Tuning a minibinder against a YbaB/EbfC family protein

The target is a YbaB/EbfC DNA-binding family protein from Nocardia tenerifensis.

Target sequence: MDLQQEQFERLRAVAQHRIEAVMAEVRRQQFTGTSSDRTATARVSSSGIVLDIELSNGFGDPRQPQWAAAAGVNSTACAIVEAVNAARVAAAQALAGGFSDEFRHR

Starting binder: MKRKKIIKKANKAIRKIIEMKQNGEASIESVEAVLSEFYEEVKDDDDDAEEKLLILKTILLIVAKL

Folding the sequences together gives this model.
């Protein structure tokens, strides 16, 4: 009983240190995402805070089919939201990948 | 004014507004001031300036909600 509890507490402490190391590494990174039409790129922190948005020269170009419509505002909103969502997904994937590496190699 | 230069100016305005939001300095008045500055820089060089200001204004309102 007492030896099993000491072993369990040791395993818990090791797991805690591994989790903290993954979190610290991911917190130092920034993550990018690009809209599918490649007209908007976003950069976010590990927590998903928007740090930058950059528009390409093709943004809002009426020669492209999605920008030719009268609803150009809706198309620009979609591109920006898509870029931000892709960046946030990249941040989540980096966290998940870090946990997988820490636990699968054992 | 070539489209490339207009987009470059738009990106500068976007970056400034994002920085203002991160610093807690963003307000309706301060965002509108940055957008007005962008509009004044592009309005004389291109017949599309009003459309680009409308597009940029809508984009930045969406970004401000993020």
């Amino acid at each position: 009983m007492d030896l099993q509890q000491e072993q369990f507490e040791r395993l818990r402490a090791v797991a805690q240190h591994r989790i903290e190391a993954v979190m610290a590494e991911v917190r130092r990174q920034q993550f990018t995402g690009t809209s599918s039409d490649r007209t908007a790129t976003a950069r976010v922190s590990s927590s998903g805070i928007v740090l930058d948005i950059e528009l390409s020269n093709g943004f809002g170009d009426p020669r492209q089919p999605q920008w030719a419509a009268a609803a150009g505002v809706n198309s620009t909103a979609c591109a920006i939201v898509e870029a931000v969502n892709a960046a946030r997904v990249a941040a989540a994937q980096a966290l998940a990948g870090g946990f997988s590496d820490e636990f699968r190699h054992r | 004014m070539k489209r490339k230069k207009i987009i470059k100016k738009a990106n500068k305005a976007i970056r400034k507004i994002i920085e203002m939001k991160q610093n807690g300095e963003a307000s309706i008045e301060s965002v509108e001031a940055v957008l007005s500055e962008f509009y004044e820089e592009v309005k004389d060089d291109d017949d599309d300036a009003e459309e680009k200001l409308l597009i940029l204004k809508t984009i930045l309102l969406i970004v401000a909600k993020l």

Every structure and outcome here comes from computation, not from laboratory measurement.

Q: Does swapping binder arginine 15 to tyrosine strengthen the predicted hold on the target?

A: No, predicted binding gets far weaker. Arg15, on the first helix, forms a salt bridge with target Asp52. The variant has no reliable pose, plausibly because a neutral ring cannot replace that charge pairing.

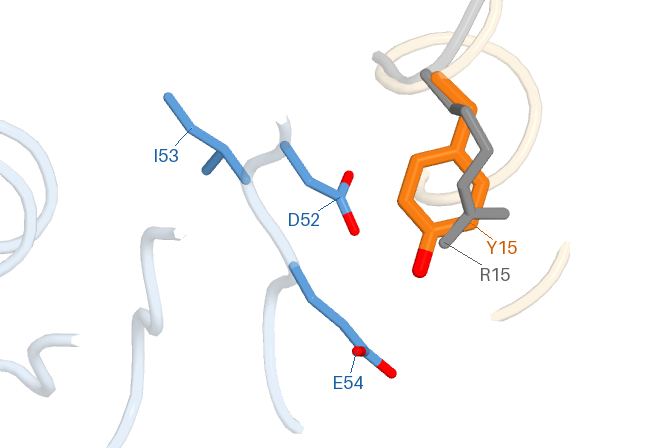
Arginine 15 to tyrosine, laid onto the earlier pose near target Asp52 and Glu54, with the old side chain gray, the new one orange and target residues blue. Only one of the repeated predictions is pictured each time, with dashes for its possible hydrogen bonds; the description keeps to bonds found in a majority of the models.

Q: Is binder isoleucine 14 to tyrosine expected to damage binding?

A: It is; predicted binding suffers badly. Ile14, also on the first helix, rests against target Ile53 and Leu55. The variant cannot be placed confidently, suggesting that this hydrophobic patch has little room for tyrosine.

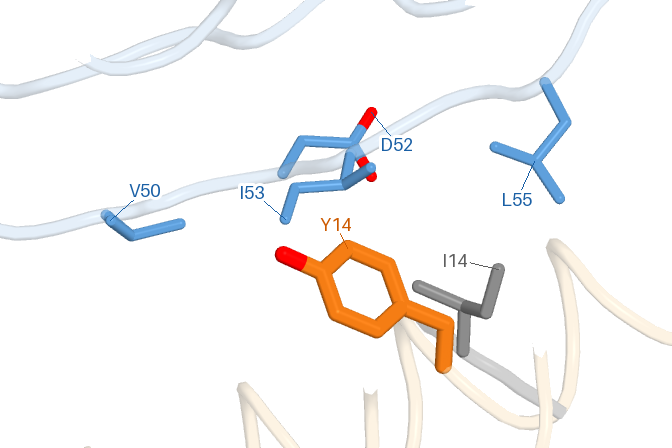
Isoleucine 14 to tyrosine, laid onto the earlier pose near target Ile53 and Leu55.

Q: Do binder arginine 3 to glutamate and lysine 52 to aspartate disrupt the modelled association?

A: Yes, it is disrupted. Arg3 hydrogen bonds to the backbone of target Asn57, Phe59 and Gly60 and touches Asp61, while binder Lys52 has no steady contact. No dependable pose emerges. Glutamate may be repelled by this loop, but either swap could be responsible.

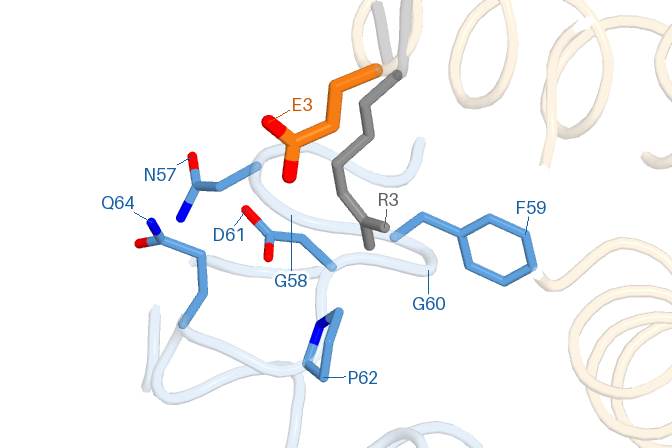
Arginine 3 to glutamate beside the target loop from Asn57 to Gln64.

Q: Does pairing binder arginine 3 to glutamate with isoleucine 6 to valine make a better predicted binder than the incumbent?

A: No, it is predicted to be far poorer, and its pose is uncertain. Binder Ile6 has no steady contact to lose, so suspicion again falls on replacing the arginine's hydrogen bond donors with an acid, though that swap is never tested alone.

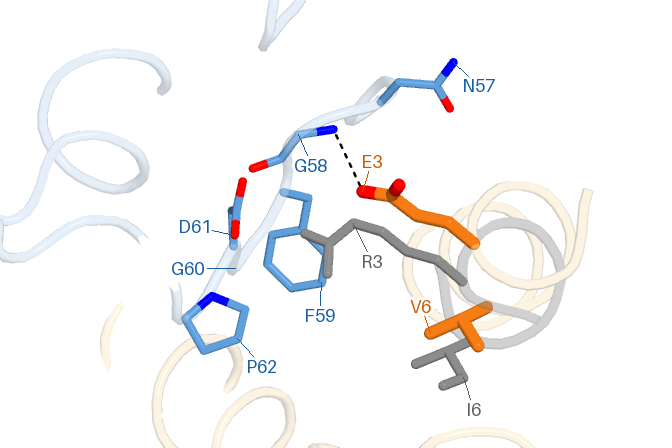
Arginine 3 to glutamate and isoleucine 6 to valine beside target Asn57 through Pro62.

Q: With binder isoleucine 7 to valine and isoleucine 14 to leucine, is predicted affinity lost or gained?

A: It is lost. Ile7, on the first helix, touches target Leu55 and Asn57, whereas valine touches Asn57 and Phe59. Binder Leu14 keeps only target Ile53, and binder Arg3 loses Gly60 and Asp61. Both swapped positions let go of target Leu55, which may explain the drop.

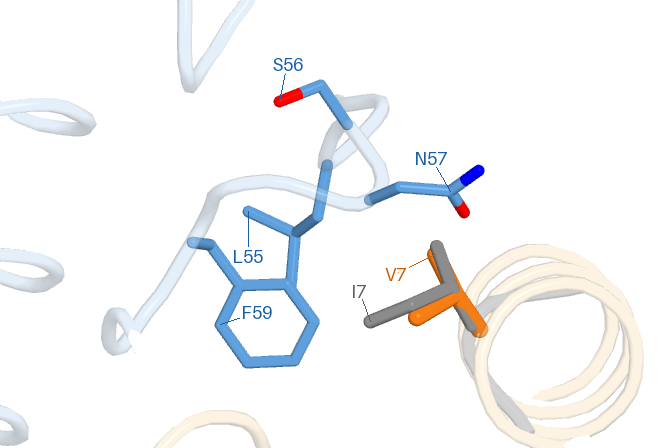
Isoleucine 7 to valine near target Leu55, Asn57 and Phe59.

Q: Does binder isoleucine 7 to leucine tighten the modelled grip?

A: No, it weakens. Leucine keeps target Leu55 and adds Ser56 and Phe59, but both it and binder Lys4 lose touch with target Asn57. Extra neighbours evidently need not mean a better fit.

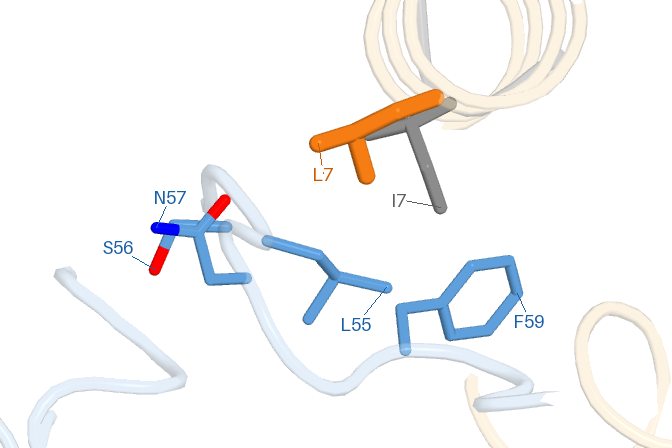
Isoleucine 7 to leucine near target Leu55, Ser56, Asn57 and Phe59.

Q: Would binder isoleucine 18 to tyrosine harm predicted binding?

A: It would; binding is predicted to suffer. Ile18, further along the first helix, lies on the target strand at Leu51, Asp52 and Ile53. Tyrosine yields no trustworthy pose, perhaps because its ring stops the helix from lying close.

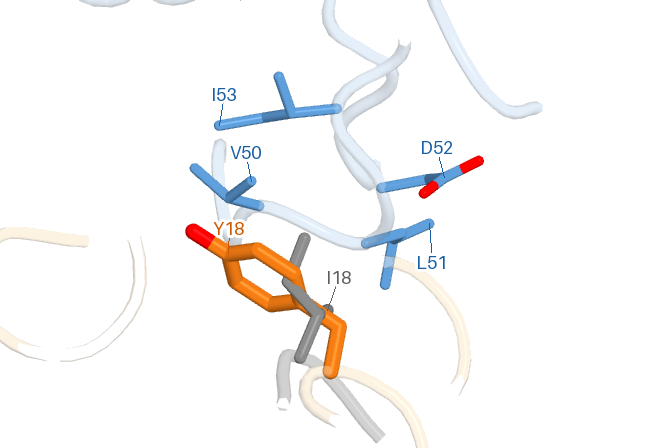
Isoleucine 18 to tyrosine beside target Val50 through Ile53.

Q: Does binder isoleucine 7 to phenylalanine upset the computed association?

A: Yes, severely. Where isoleucine fits against target Leu55 and Asn57, phenylalanine leaves the placement unresolved. The ring probably crowds the junction of strand and loop.

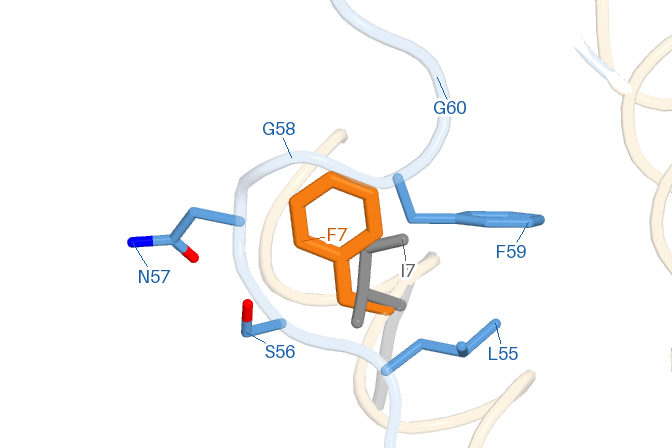
Isoleucine 7 to phenylalanine beside target Leu55 through Gly60.

Q: Do binder isoleucine 55 to arginine and isoleucine 62 to leucine give a better predicted binder than the incumbent?

A: Yes, a far better one, and it becomes the incumbent. Neither isoleucine, both on the third helix, has a steady contact. Arg55 now lies against target Phe59 and Val73, and Leu62 against Ala77, Ile80 and Val81 on a target helix. Binder Ile6, Lys52 and Leu56 also gather around target Phe59, although binder Arg3 and Lys4 give up some loop contacts. The wider hydrophobic interface likely explains the gain, for which the swaps share credit.

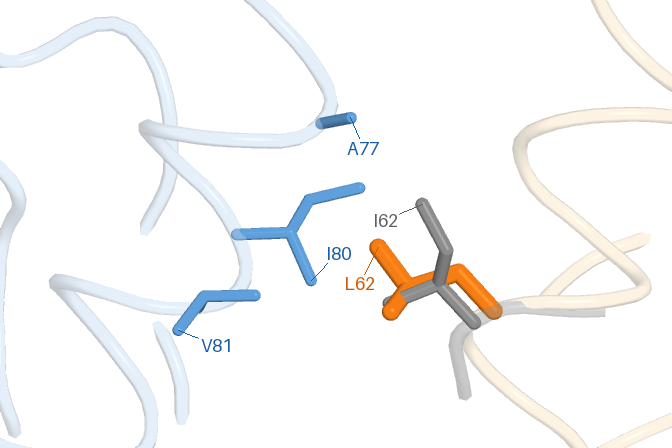
Isoleucine 62 to leucine near target Ala77, Ile80 and Val81.

Q: Does a variant with binder valine 63 to alanine and leucine 66 to asparagine lose or gain predicted affinity?

A: It loses a great deal. In the incumbent, Val63 touches target Ile53, and the terminal Leu66 makes a backbone hydrogen bond with target Arg88. The variant has no convincing pose. Both swaps remove hydrophobic bulk, which may loosen this end of the binder.

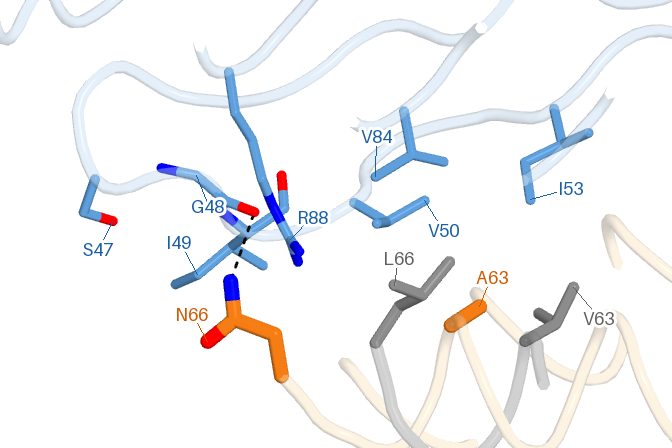
Valine 63 to alanine and leucine 66 to asparagine near target Val50, Ile53, Val84 and Arg88.

Q: Do binder arginine 15 to leucine and arginine 55 to phenylalanine strengthen predicted binding?

A: No, it gets far weaker, with no settled pose. Arg15 now pairs with both target Asp52 and Glu54, and Arg55 covers target Phe59 and Val73. Losing the salt bridges would fit the earlier tyrosine result, but the phenylalanine may also contribute.

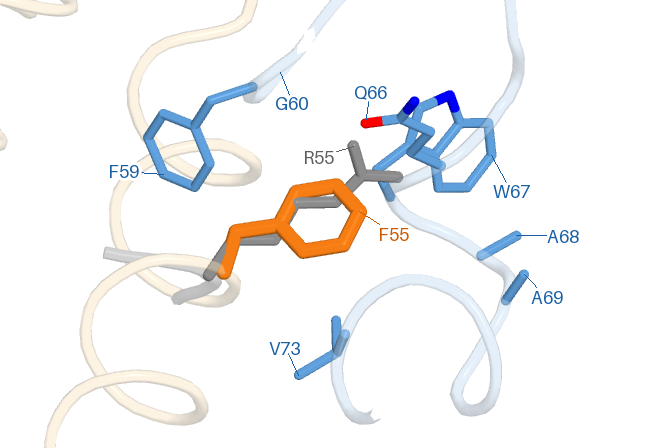
Arginine 55 to phenylalanine near target Phe59, Trp67 and Val73.

Q: Is binder glutamine 22 to alanine expected to hurt binding?

A: It isn't; predicted binding is stable. Gln22, late in the first helix, hydrogen bonds to the backbone of target Val50, while alanine makes no lasting contact. That peripheral bond seems dispensable, and the incumbent stays.

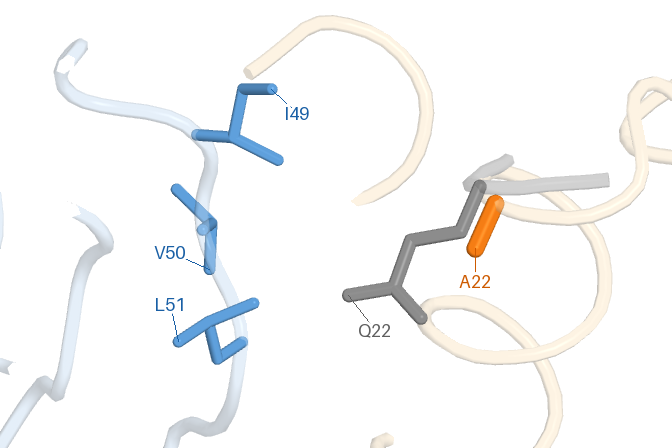
Glutamine 22 to alanine near target Ile49, Val50 and Leu51.

Q: Does binder threonine 58 to serine disrupt the modelled association?

A: No, it is essentially unaffected, and the swap is not kept. Thr58, on the third helix, touches target Val73. Serine, a methyl group smaller, loses that contact at little apparent cost.

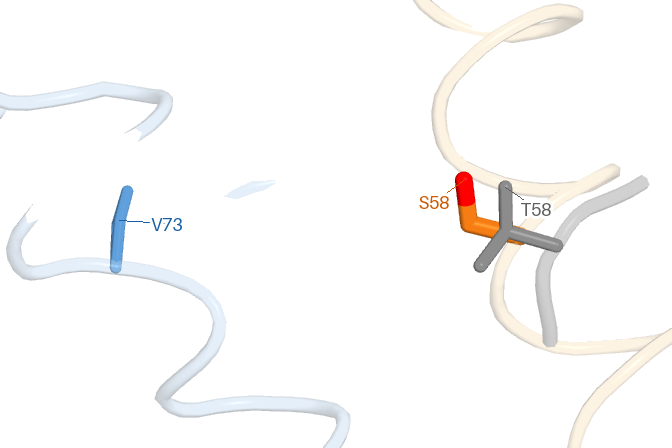
Threonine 58 to serine near target Val73.

Q: With binder arginine 3 to tyrosine and valine 63 to methionine, is the variant predicted to beat the incumbent?

A: No, it is a far poorer predicted binder, without a credible pose. Tyrosine cannot keep the salt bridge Arg3 now makes with target Asp61, and methionine may be too long for the spot against target Ile53. Their effects cannot be separated.

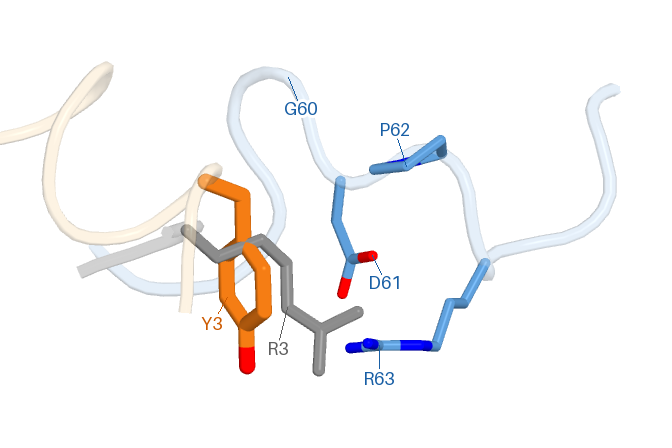
Arginine 3 to tyrosine beside target Gly60 through Arg63.

Q: Does binder isoleucine 59 to leucine lose or gain predicted affinity?

A: Neither, so the incumbent stays. Ile59, on the third helix, touches target Phe59 and Thr76, whereas leucine touches Trp67, Thr76 and Ala77. Binder Ile6 and Lys52 leave target Phe59, and binder Arg3 shifts toward target Arg63 and Gln64. The exchanges appear to balance.

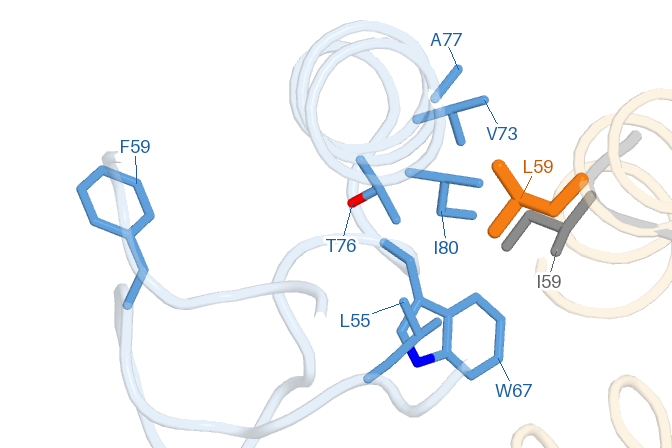
Isoleucine 59 to leucine near target Phe59, Trp67, Thr76 and Ala77.

Q: Does binder isoleucine 7 to asparagine strengthen the predicted hold?

A: Yes, it does, and the swap is carried forward. In the incumbent, Ile7 touches only target Asn57. Asparagine keeps that contact and hydrogen bonds to the backbone of target Leu55 and Phe59. Binder Arg3 moves from target Asp61 to Gly60, and binder Arg55 gains a backbone hydrogen bond with target Asn74. A compact amide can likely satisfy backbone groups that valine, leucine and phenylalanine cannot, though those were tried on the starting design.

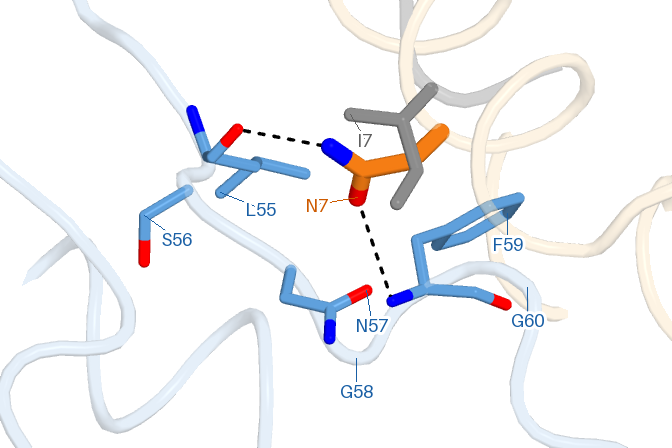
Isoleucine 7 to asparagine beside target Leu55, Asn57 and Phe59.

Q: Do binder aspartate 48 to glutamate and leucine 56 to isoleucine damage predicted binding?

A: They do; it suffers. Neither acid at binder loop position 48 steadily contacts the target, and Ile56 touches target Phe59 just as leucine does. Yet binder Arg3 and Ile6 lose target Gly60, and binder Asn7 loses its bond to target Leu55. The swapped residues' own contacts do not explain this shift.

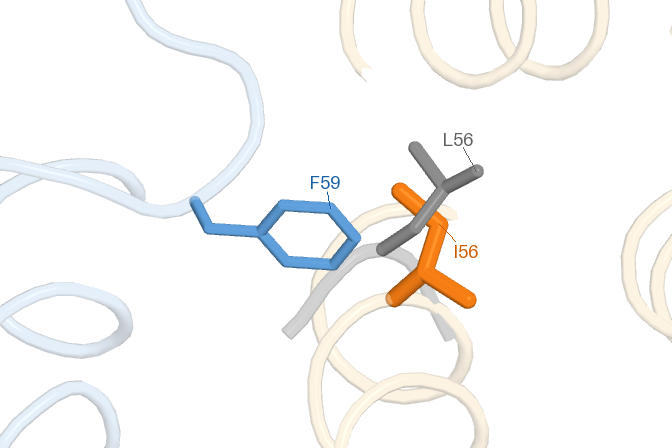
Leucine 56 to isoleucine near target Phe59.

The best design overall carries isoleucine 7 to asparagine, isoleucine 55 to arginine and isoleucine 62 to leucine. Its interface is modelled with confidence, and it is predicted to bind far better than the start.

Final binder: MKRKKINKKANKAIRKIIEMKQNGEASIESVEAVLSEFYEEVKDDDDDAEEKLLRLKTILLLVAKL

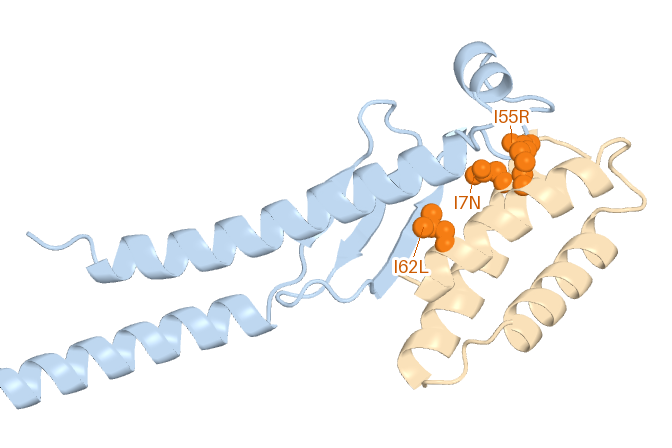
The whole final complex, with the target pale blue, the binder pale orange and side chains that differ from the start as orange spheres.

Along the target strand from Leu51 to Leu55, the predictions favor isoleucine at binder positions 14 and 18 and arginine at 15 to pair with target Asp52 and Glu54. At the following target loop, they favor a small hydrogen bonding side chain, asparagine, at binder position 7. They also favor enclosing target Phe59 with binder Ile6, Leu56, Ile59 and Arg55, while binder Leu62 covers target Ala77, Ile80 and Val81.

Binder positions 22 and 58 tolerate smaller side chains, and 59 accepts leucine. The predictions disfavor aromatic rings at binder positions 7, 14, 15 and 18. They also lean against replacing binder Arg3, Val63 or Leu66, although that evidence comes only from paired swaps.